The target is a TubC N-terminal docking domain-containing protein from Rhodoferax antarcticus.

Target sequence: MTPAEMLADLFHDDIDVRLADDGLNVVVSAPTGKLTDHHRRLVRGSKPELIGFLLDVERTTALLIAAAMRCCDRHGDGAQARDDMRQQCKDTPPHLRQDLLDHFNGKPANH

Starting binder: MSEEELVEKLAKLIDEYGKNLSQQEKKYVLNYIRLIIRLYRYGMSEESMKEYLRSLLEGVPNAEEMIEKILSYLD

The predicted pose of the binder on its target:
């Protein structure tokens, strides 16, 4: 199972996984009662892989925001519309940001 | 229709069709639909918009009916 697939499965269960500020750990959060021993074992057993993926996501997020801002430039967006787009990019779950980046880079919608 | 009304209609639609989705998934789906609508308004073709929505809504029962309702909100 890839890190992206693990994050998608956790996301389906309302489990959020993000990189800690130091870049050396993960932070797991969920509504009360959603985080189970299964989830803890999954994260613990794949921690290095999740950290590696989330570090790559930092680069993807920077590229995504830059591509989104170029889209805003082409359409003459004002400051508020640009801030909204920046926030929408940051609100995209980590495992889904590459798909959005691929769209802004002109990849086809099919697949 | 105002953006607030559109967001409210979309949220209700997601609750109606997306009963199998988690709360986080519903929030993401709403955010992504709003982004795709923005790109449609920028000139994305209707065909492309539908394909992004189909991919997003894979596994949602009656997704084609949901997509047609989304399109109807934009007319």
């Amino acid at each position: 199972m890839t890190p992206a697939e693990m994050l998608a499965d956790l996301f389906h269960d309302d489990i959020d996984v993000r990189l800690a500020d130091d870049g050396l750990n993960v932070v797991v959060s969920a509504p009360t009662g959603k985080l189970t021993d299964h989830h803890r074992r999954l994260v613990r057993g794949s921690k290095p892989e999740l950290i590696g993926f989330l570090l790559d996501v930092e680069r993807t997020t920077a590229l995504l925001i830059a591509a989104a801002m170029r889209c805003c430039d082409r359409h003459g967006d004002g400051a508020q519309a640009r801030d909204d787009m920046r926030q929408q990019c940051k609100d995209t779950p980590p495992h889904l940001r590459q798909d959005l980046l691929d769209h802004f880079n002109g990849k086809p919608a099919n697949h | 229709m105002s953006e607030e009304e559109l967001v409210e209609k979309l949220a209700k639609l997601i609750d109606e069709y997306g009963k199998n989705l988690s709360q986080q998934e519903k929030k993401y789906v709403l955010n992504y639909i709003r982004l795709i609508i923005r790109l449609y308004r920028y000139g994305m073709s209707e065909e492309s918009m539908k394909e992004y929505l189909r991919s997003l809504l894979e596994g949602v029962p009656n997704a084609e009916e949901m997509i047609e309702k989304i399109l109807s909100y934009l007319d």

Every structure and binding outcome described here comes from computational prediction rather than measurement.

The starting binder serves as our template, the best design so far. The first variant carries Y28→Q and Y42→L, both in helix 2. Y28 rests against the target's F11, P93 and L96, while Y42 lies against its C71 and H75 and hydrogen-bonds to D77. Scored against the target, the variant shows a large predicted loss in affinity. It cannot be placed reliably on the target. Removing two aromatic rings probably costs too much contact surface, though we cannot apportion the loss between them.

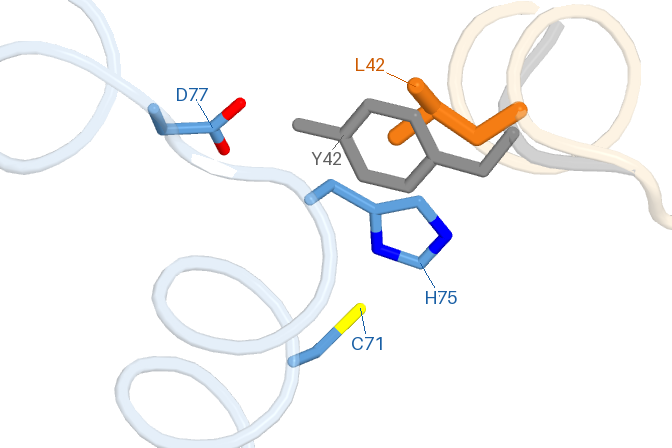
Y42→L near target C71, H75 and D77, with the variant overlaid on the earlier design's pose, the old side chain gray, the new one orange and target residues blue. The close-ups each come from a single predicted structure, whose polar contacts are dashed; the text follows the consensus of the predictions, so the two can differ.

Next is L35→Y, in the middle of helix 2, where the leucine nestles among the target's M85, Q88 and L100. The mutation makes for a worse binder in the prediction. Its docking is uncertain, but a long, rigid ring plausibly fits poorly in a space that suits leucine.

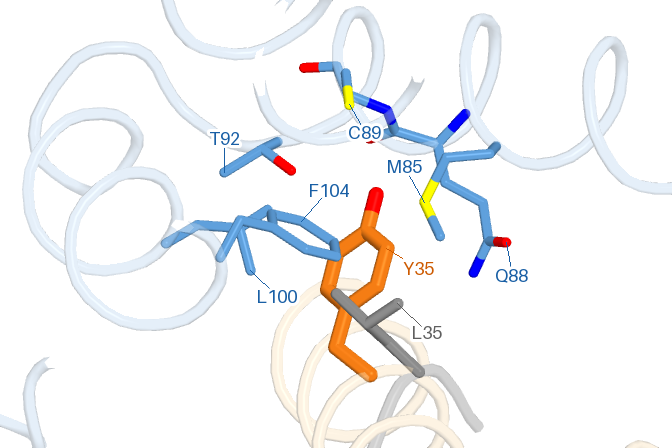
L35→Y amid target M85, Q88, L100 and F104.

Now consider M44→F with Y52→H. The binder's loop residue M44 grazes the target's H103, and Y52, in helix 3, hydrogen-bonds to H103 and lies against both it and A109. The variant's predicted grip is about as tight as before, so the template stays. F44 makes fuller contact with H103, while H52 keeps the H103 interactions but loses A109. The mutations may offset each other, or each may matter little.

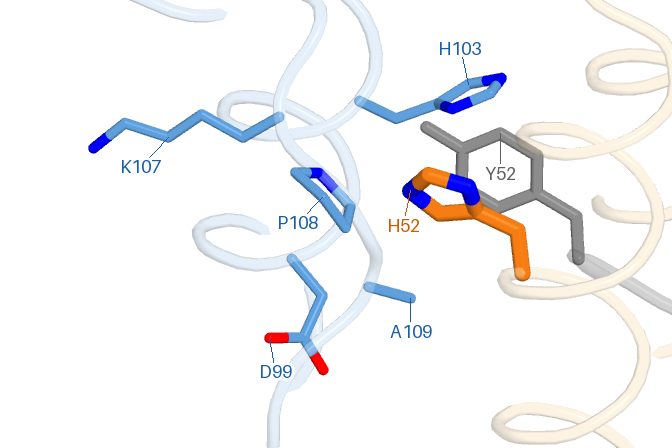
Y52→H near target D99, H103 and A109.

R34→Y and R38→E come together in helix 2. R34 only brushes the target's Q88. R38 forms a salt bridge with D77, hydrogen-bonds to Q88 and the A81 backbone, and leans on M85. For binding, the pair is predicted to be strongly detrimental. No dependable complex emerges. Placing a negative charge beside the target's D77 is the likelier cause, although neither mutation is tested alone.

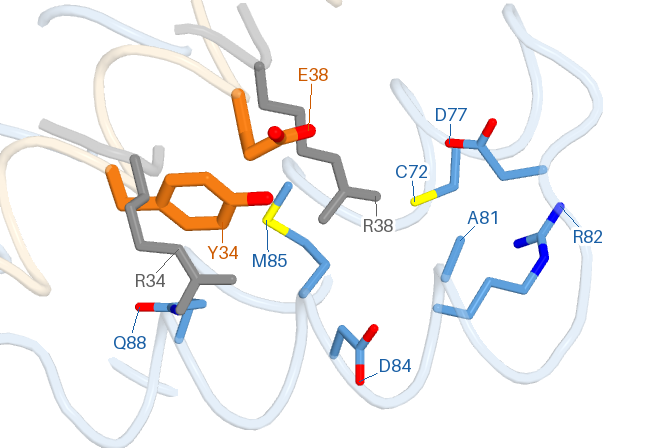
R38→E and R34→Y near target D77, A81, M85 and Q88.

Y42→K replaces the tyrosine that contacts the target's C71, H75 and D77. With it installed, the design is expected to prove an inferior binder. The model finds no convincing placement. Lysine could in principle pair with D77, but its flexible chain is probably a poor substitute for a broad ring tipped with a hydroxyl.

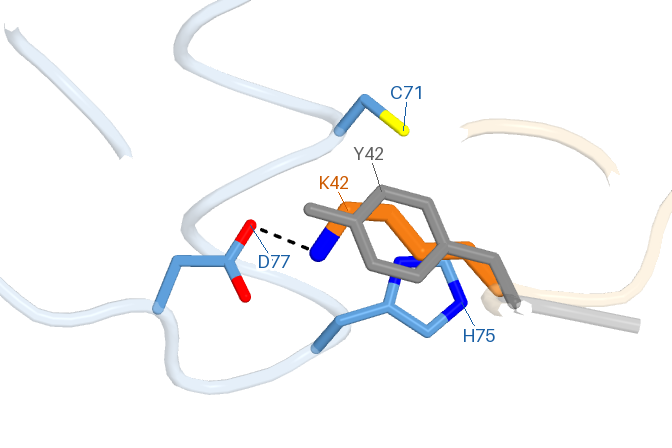
Y42→K beside target C71, H75 and D77.

The next variant combines N20→D, at a loop position just touching the target's H12, with Y52→R, at the tyrosine that meets H103 and A109. Should the binder carry both, its predicted affinity will rise, and this variant becomes the template. D20 remains peripheral, while R52 keeps the H103 interactions and adds a salt bridge to D99. Elsewhere, binder residues Y28, N31 and Y32 pick up target P94, D91 and T92 respectively, though Y28 loses L96 and Q24 loses a hydrogen bond to the D14 backbone. The new charge pair is an appealing explanation, but either mutation could contribute.

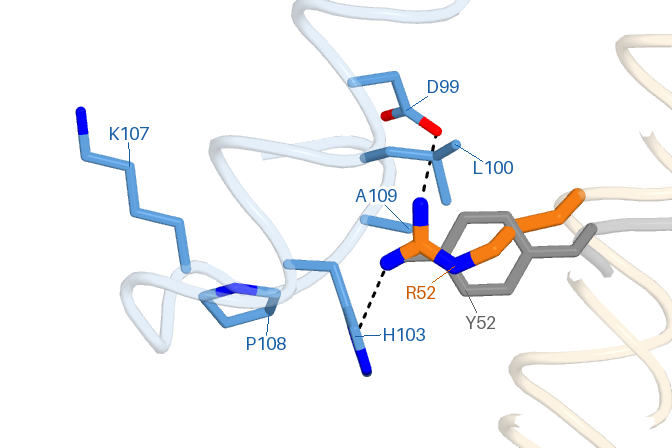
Y52→R near target D99, H103 and A109.

I36→M alters a helix 2 residue in marginal contact with the target's L100. Scored against the target, the variant gives a predicted gain in affinity, and M36 is carried into the template. Methionine touches L100 just as lightly, and the binder's Y32 loses its own contact with that leucine. The contacts do not explain the gain.

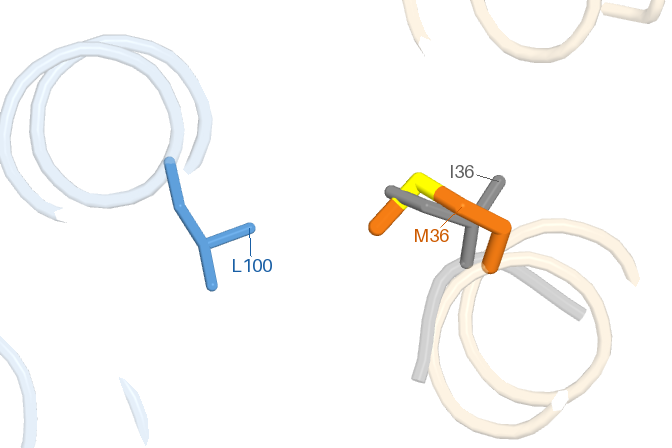
I36→M beside target L100.

Y42→H changes the ring that lies against the target's C71 and H75 and hydrogen-bonds to D77. In this template, the residue's backbone also hydrogen-bonds to H75. The mutation makes for a much worse predicted binder. Histidine preserves both H75 interactions but loses C71 and D77, suggesting that a smaller ring cannot span the site.

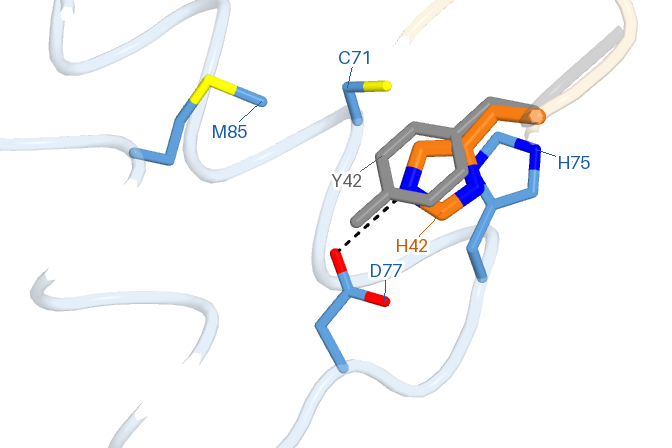
Y42→H near target C71, H75 and D77.

Q23→L and L39→F are paired in helix 2. Q23 hydrogen-bonds through its backbone to the target's D14, and L39 now sits against F104. The variant's modelled grip is looser than before. L23 keeps the backbone bond, and F39 adds C71 and H103 to its F104 contact. However, the binder's N31 leaves D91 and its Y32 leaves T92 and L96, while Y28 and M36 find other contacts. The larger ring may shift the helix, though the effect of Q23→L cannot be separated out.

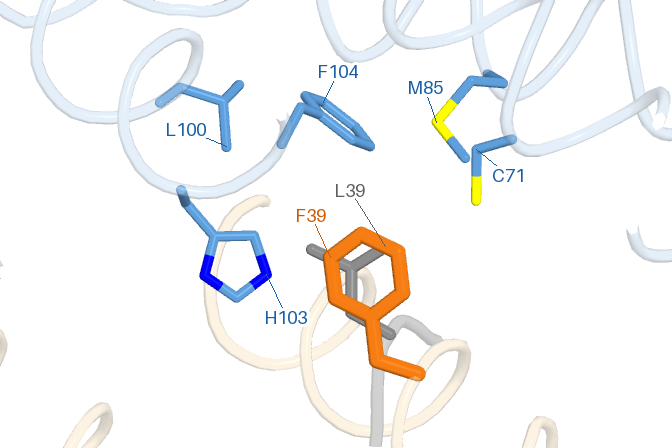
L39→F among target C71, H103 and F104.

R52→N replaces the helix 3 arginine that pairs with the target's D99 and rests on H103. For binding, it is computed to be highly detrimental. Asparagine holds no lasting contact with the target. Tyrosine, histidine and arginine all reach H103 from here, so the short, neutral amide probably fails for want of reach as well as charge.

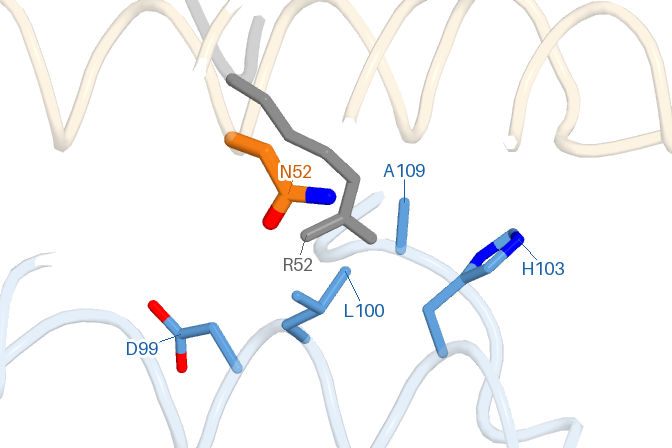
R52→N near target D99 and H103.

Y42→D puts a carboxylate in place of the ring contacting the target's C71, H75 and D77. With it installed, the design is predicted to be a far inferior binder. Aspartate still touches C71 and H75, and even gains a salt bridge to R74 and another hydrogen bond to H75. But the D77 bond is gone, and the binder's N31 and Y32 lose their contacts with D91, T92 and L96. A small acid near D77 apparently cannot replace tyrosine, even with new partners.

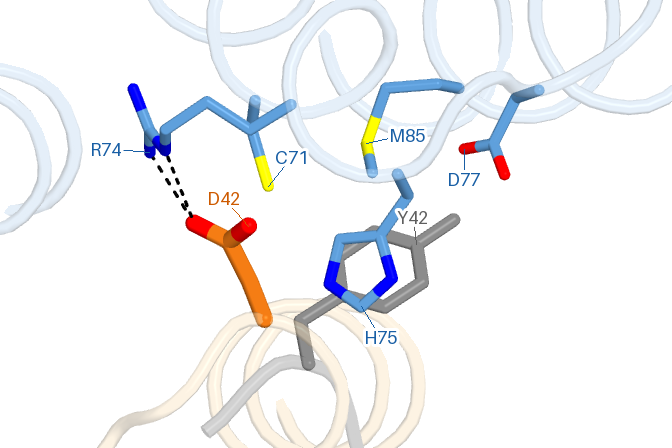
Y42→D near target C71, R74, H75 and D77.

D20→V returns to the binder loop that skims the target's H12. Should the binder carry it, affinity is expected to fall. Valine skims H12 too, and the only contact lost is the distant bond between the binder's Y42 backbone and H75. Local contacts offer no explanation, although aspartate may suit the loop's shape or solvent exposure better.

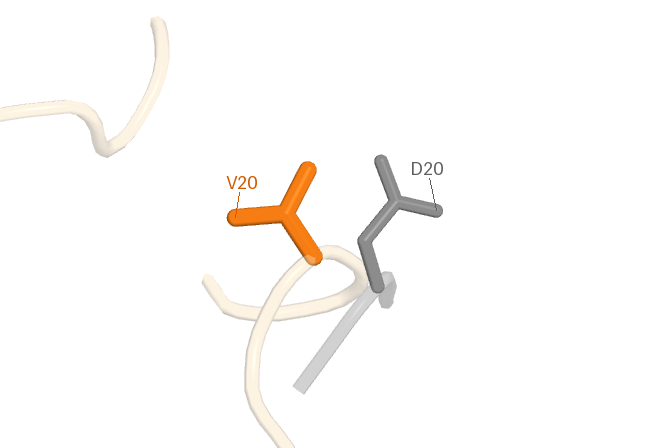
D20→V, with no target residue close enough to be drawn.

L39→M swaps the helix 2 leucine lying against the target's F104 for a more flexible hydrophobic residue. Scored against the target, it shows a predicted loss in affinity. Methionine keeps the F104 contact, so any difference is subtle. Leucine's compact shape may simply fit better than either methionine or phenylalanine.

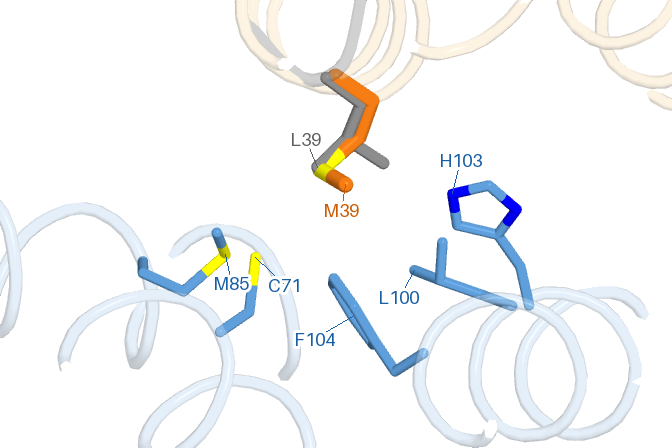
L39→M near target L100, H103 and F104.

Q24→R sits near the start of helix 2, where glutamine lies against the target's F11 and D14 and makes hydrogen bonds with D14. It makes for a better predicted binder and is adopted into the template. Arginine retains the packing and the bond to D14's backbone, and adds salt bridges to D14 and D16. Its own backbone no longer bonds to D14, and the binder's S22 lets go of F11, H12 and D14. Matching a positive charge to two acidic residues seems to outweigh those losses.

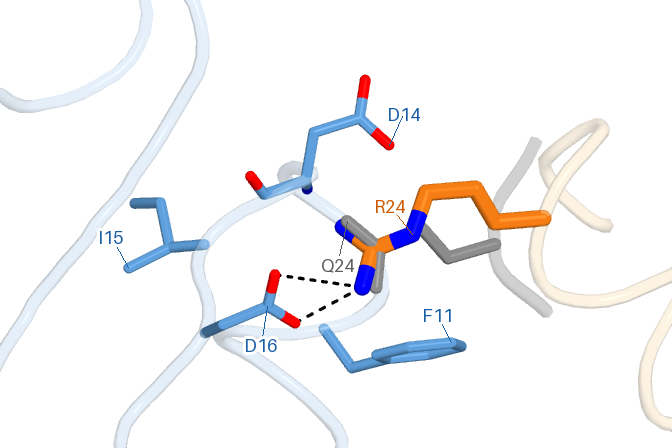
Q24→R near target F11, D14 and D16.

E51→Q removes the charge from a helix 3 residue resting on the target's A109. The predicted grip is essentially no tighter or looser than before, and the template keeps E51. Glutamine makes the same contact, which suggests that charge matters little here.

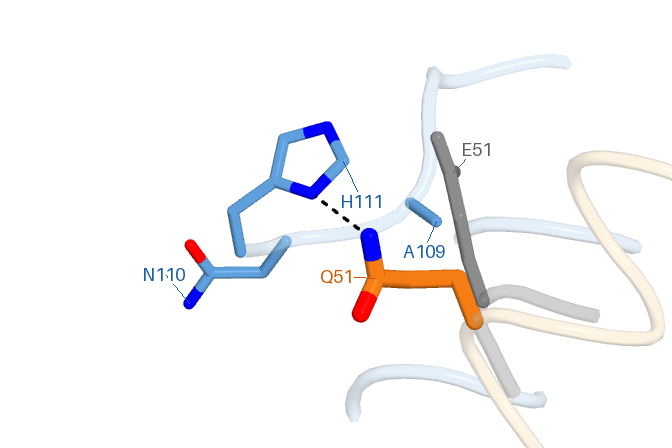
E51→Q beside target A109, N110 and H111.

N31→L changes a helix 2 residue that now only grazes the target's D91. For binding, the mutation is predicted to be severely detrimental. Leucine lightly touches Q88 and D91, while the binder's R24 loses its D14 salt bridge and Y32 loses T92 and L96, the latter now contacted by Y28. A hydrophobic group between polar neighbors may disturb how the whole helix sits.

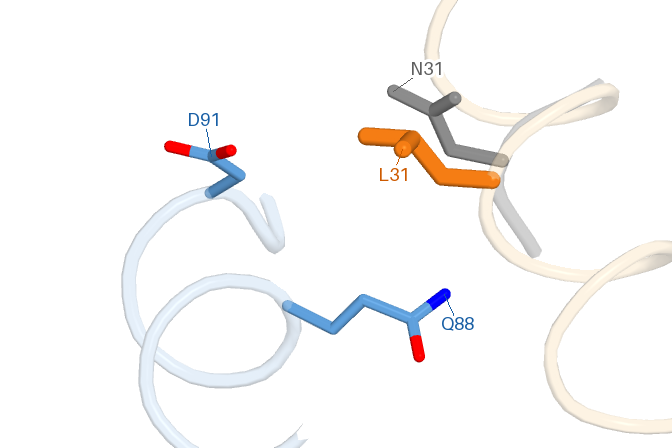
N31→L near target Q88 and D91.

Y32→Q replaces the adjacent helix 2 tyrosine, which covers the target's T92 and L96. With it installed, the model predicts a greatly inferior binder. Glutamine makes only glancing contact with T92 and L100. The binder's R38 loses its bond to Q88, and L39 and R52 shift toward H103, away from F104 and the D99 backbone respectively. The ring probably both covers nonpolar surface and steadies the surrounding contacts.

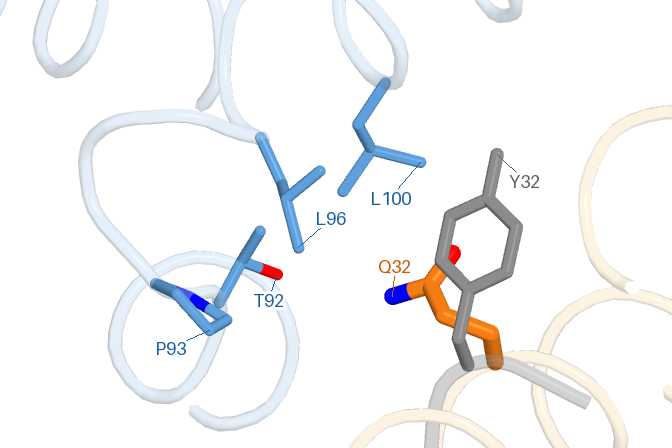
Y32→Q near target T92, L96 and L100.

Y28→N comes together with L35→I. In this template Y28 rests on the target's F11, and L35 sits among M85, Q88 and L100. Should the binder carry both, its computed affinity will fall. N28 contacts P93 instead of F11, I35 adds F104, and the binder's N31 gains hydrogen bonds to Q88. Meanwhile Y32 loses T92 and L96, and R52 loses its bond to the D99 backbone. The new contacts apparently do not repay the lost ones.

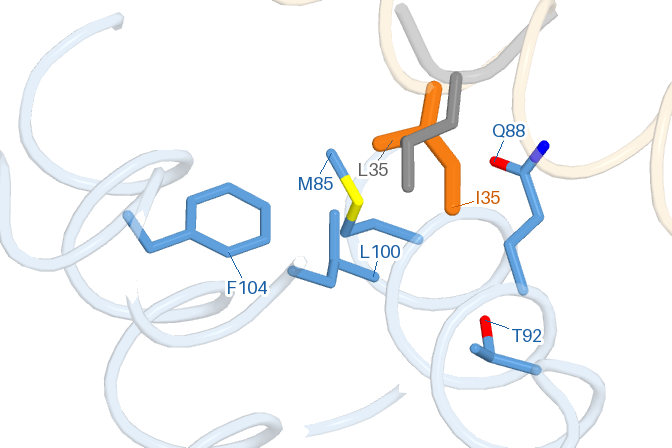
L35→I among target M85, Q88, L100 and F104.

Now take L35→I alone, again replacing the leucine held by the target's M85, Q88 and L100. Scored against the target, it gives a large predicted loss in affinity. Isoleucine loses M85, and the binder's R38 and L56 lose their Q88 hydrogen bond and L96 contact respectively, although S22 and R24 regain some interactions around F11, H12 and D14. Branching close to the backbone probably gives the wrong shape for this site. The paired variant's milder loss hints that Y28→N partly accommodates isoleucine.

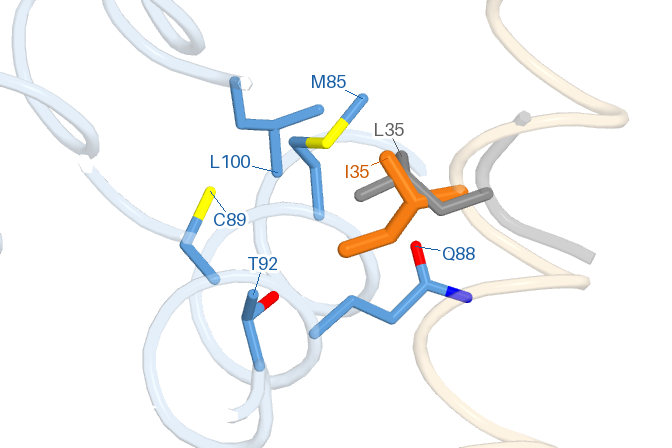
L35→I near target M85, Q88, T92 and L100.

The best design overall carries N20→D, Q24→R, I36→M and Y52→R. It is predicted to bind far better than the starting binder, with a confidently modelled interface.

Final binder: MSEEELVEKLAKLIDEYGKDLSQREKKYVLNYIRLMIRLYRYGMSEESMKERLRSLLEGVPNAEEMIEKILSYLD

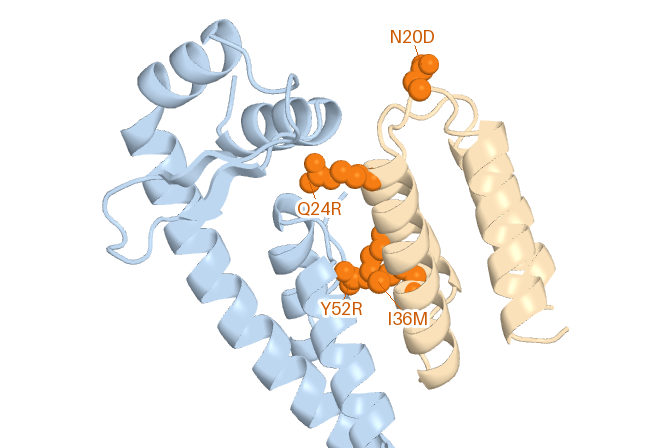
The whole final complex, with the target pale blue, the binder pale orange and side chains that differ from the start as orange spheres.

The predictions favor a binder whose helix 2 presents closely fitted hydrophobic side chains. That means leucine at 35 against the target's M85, Q88 and L100, leucine at 39 against F104, and tyrosine at 32 over T92 and L96. Tyrosine at 42 spans C71, H75 and D77, and no replacement tried matches it. The binder's E25 and Y28 meet F11, though neither is tested alone.

Around this core, the predictions favor arginines facing the target's acidic residues: R24 at D14 and D16, R38 at D77, and R52 beside D99 and H103. The evidence for R38 rests on its contacts and one paired variant. Aspartate at 20, asparagine at 31 and methionine at 36 are preferred despite scant direct contact, while position 51 accepts glutamate or glutamine.

The modelling argues against acids near the target's D77, bulkier or differently shaped residues at binder positions 35 and 39, smaller residues at 32 and 42, asparagine at 52, and aliphatic residues at 20 and 31. Here an added contact often accompanies weaker predicted binding, so it is worth having only when the rest of the interface can afford it.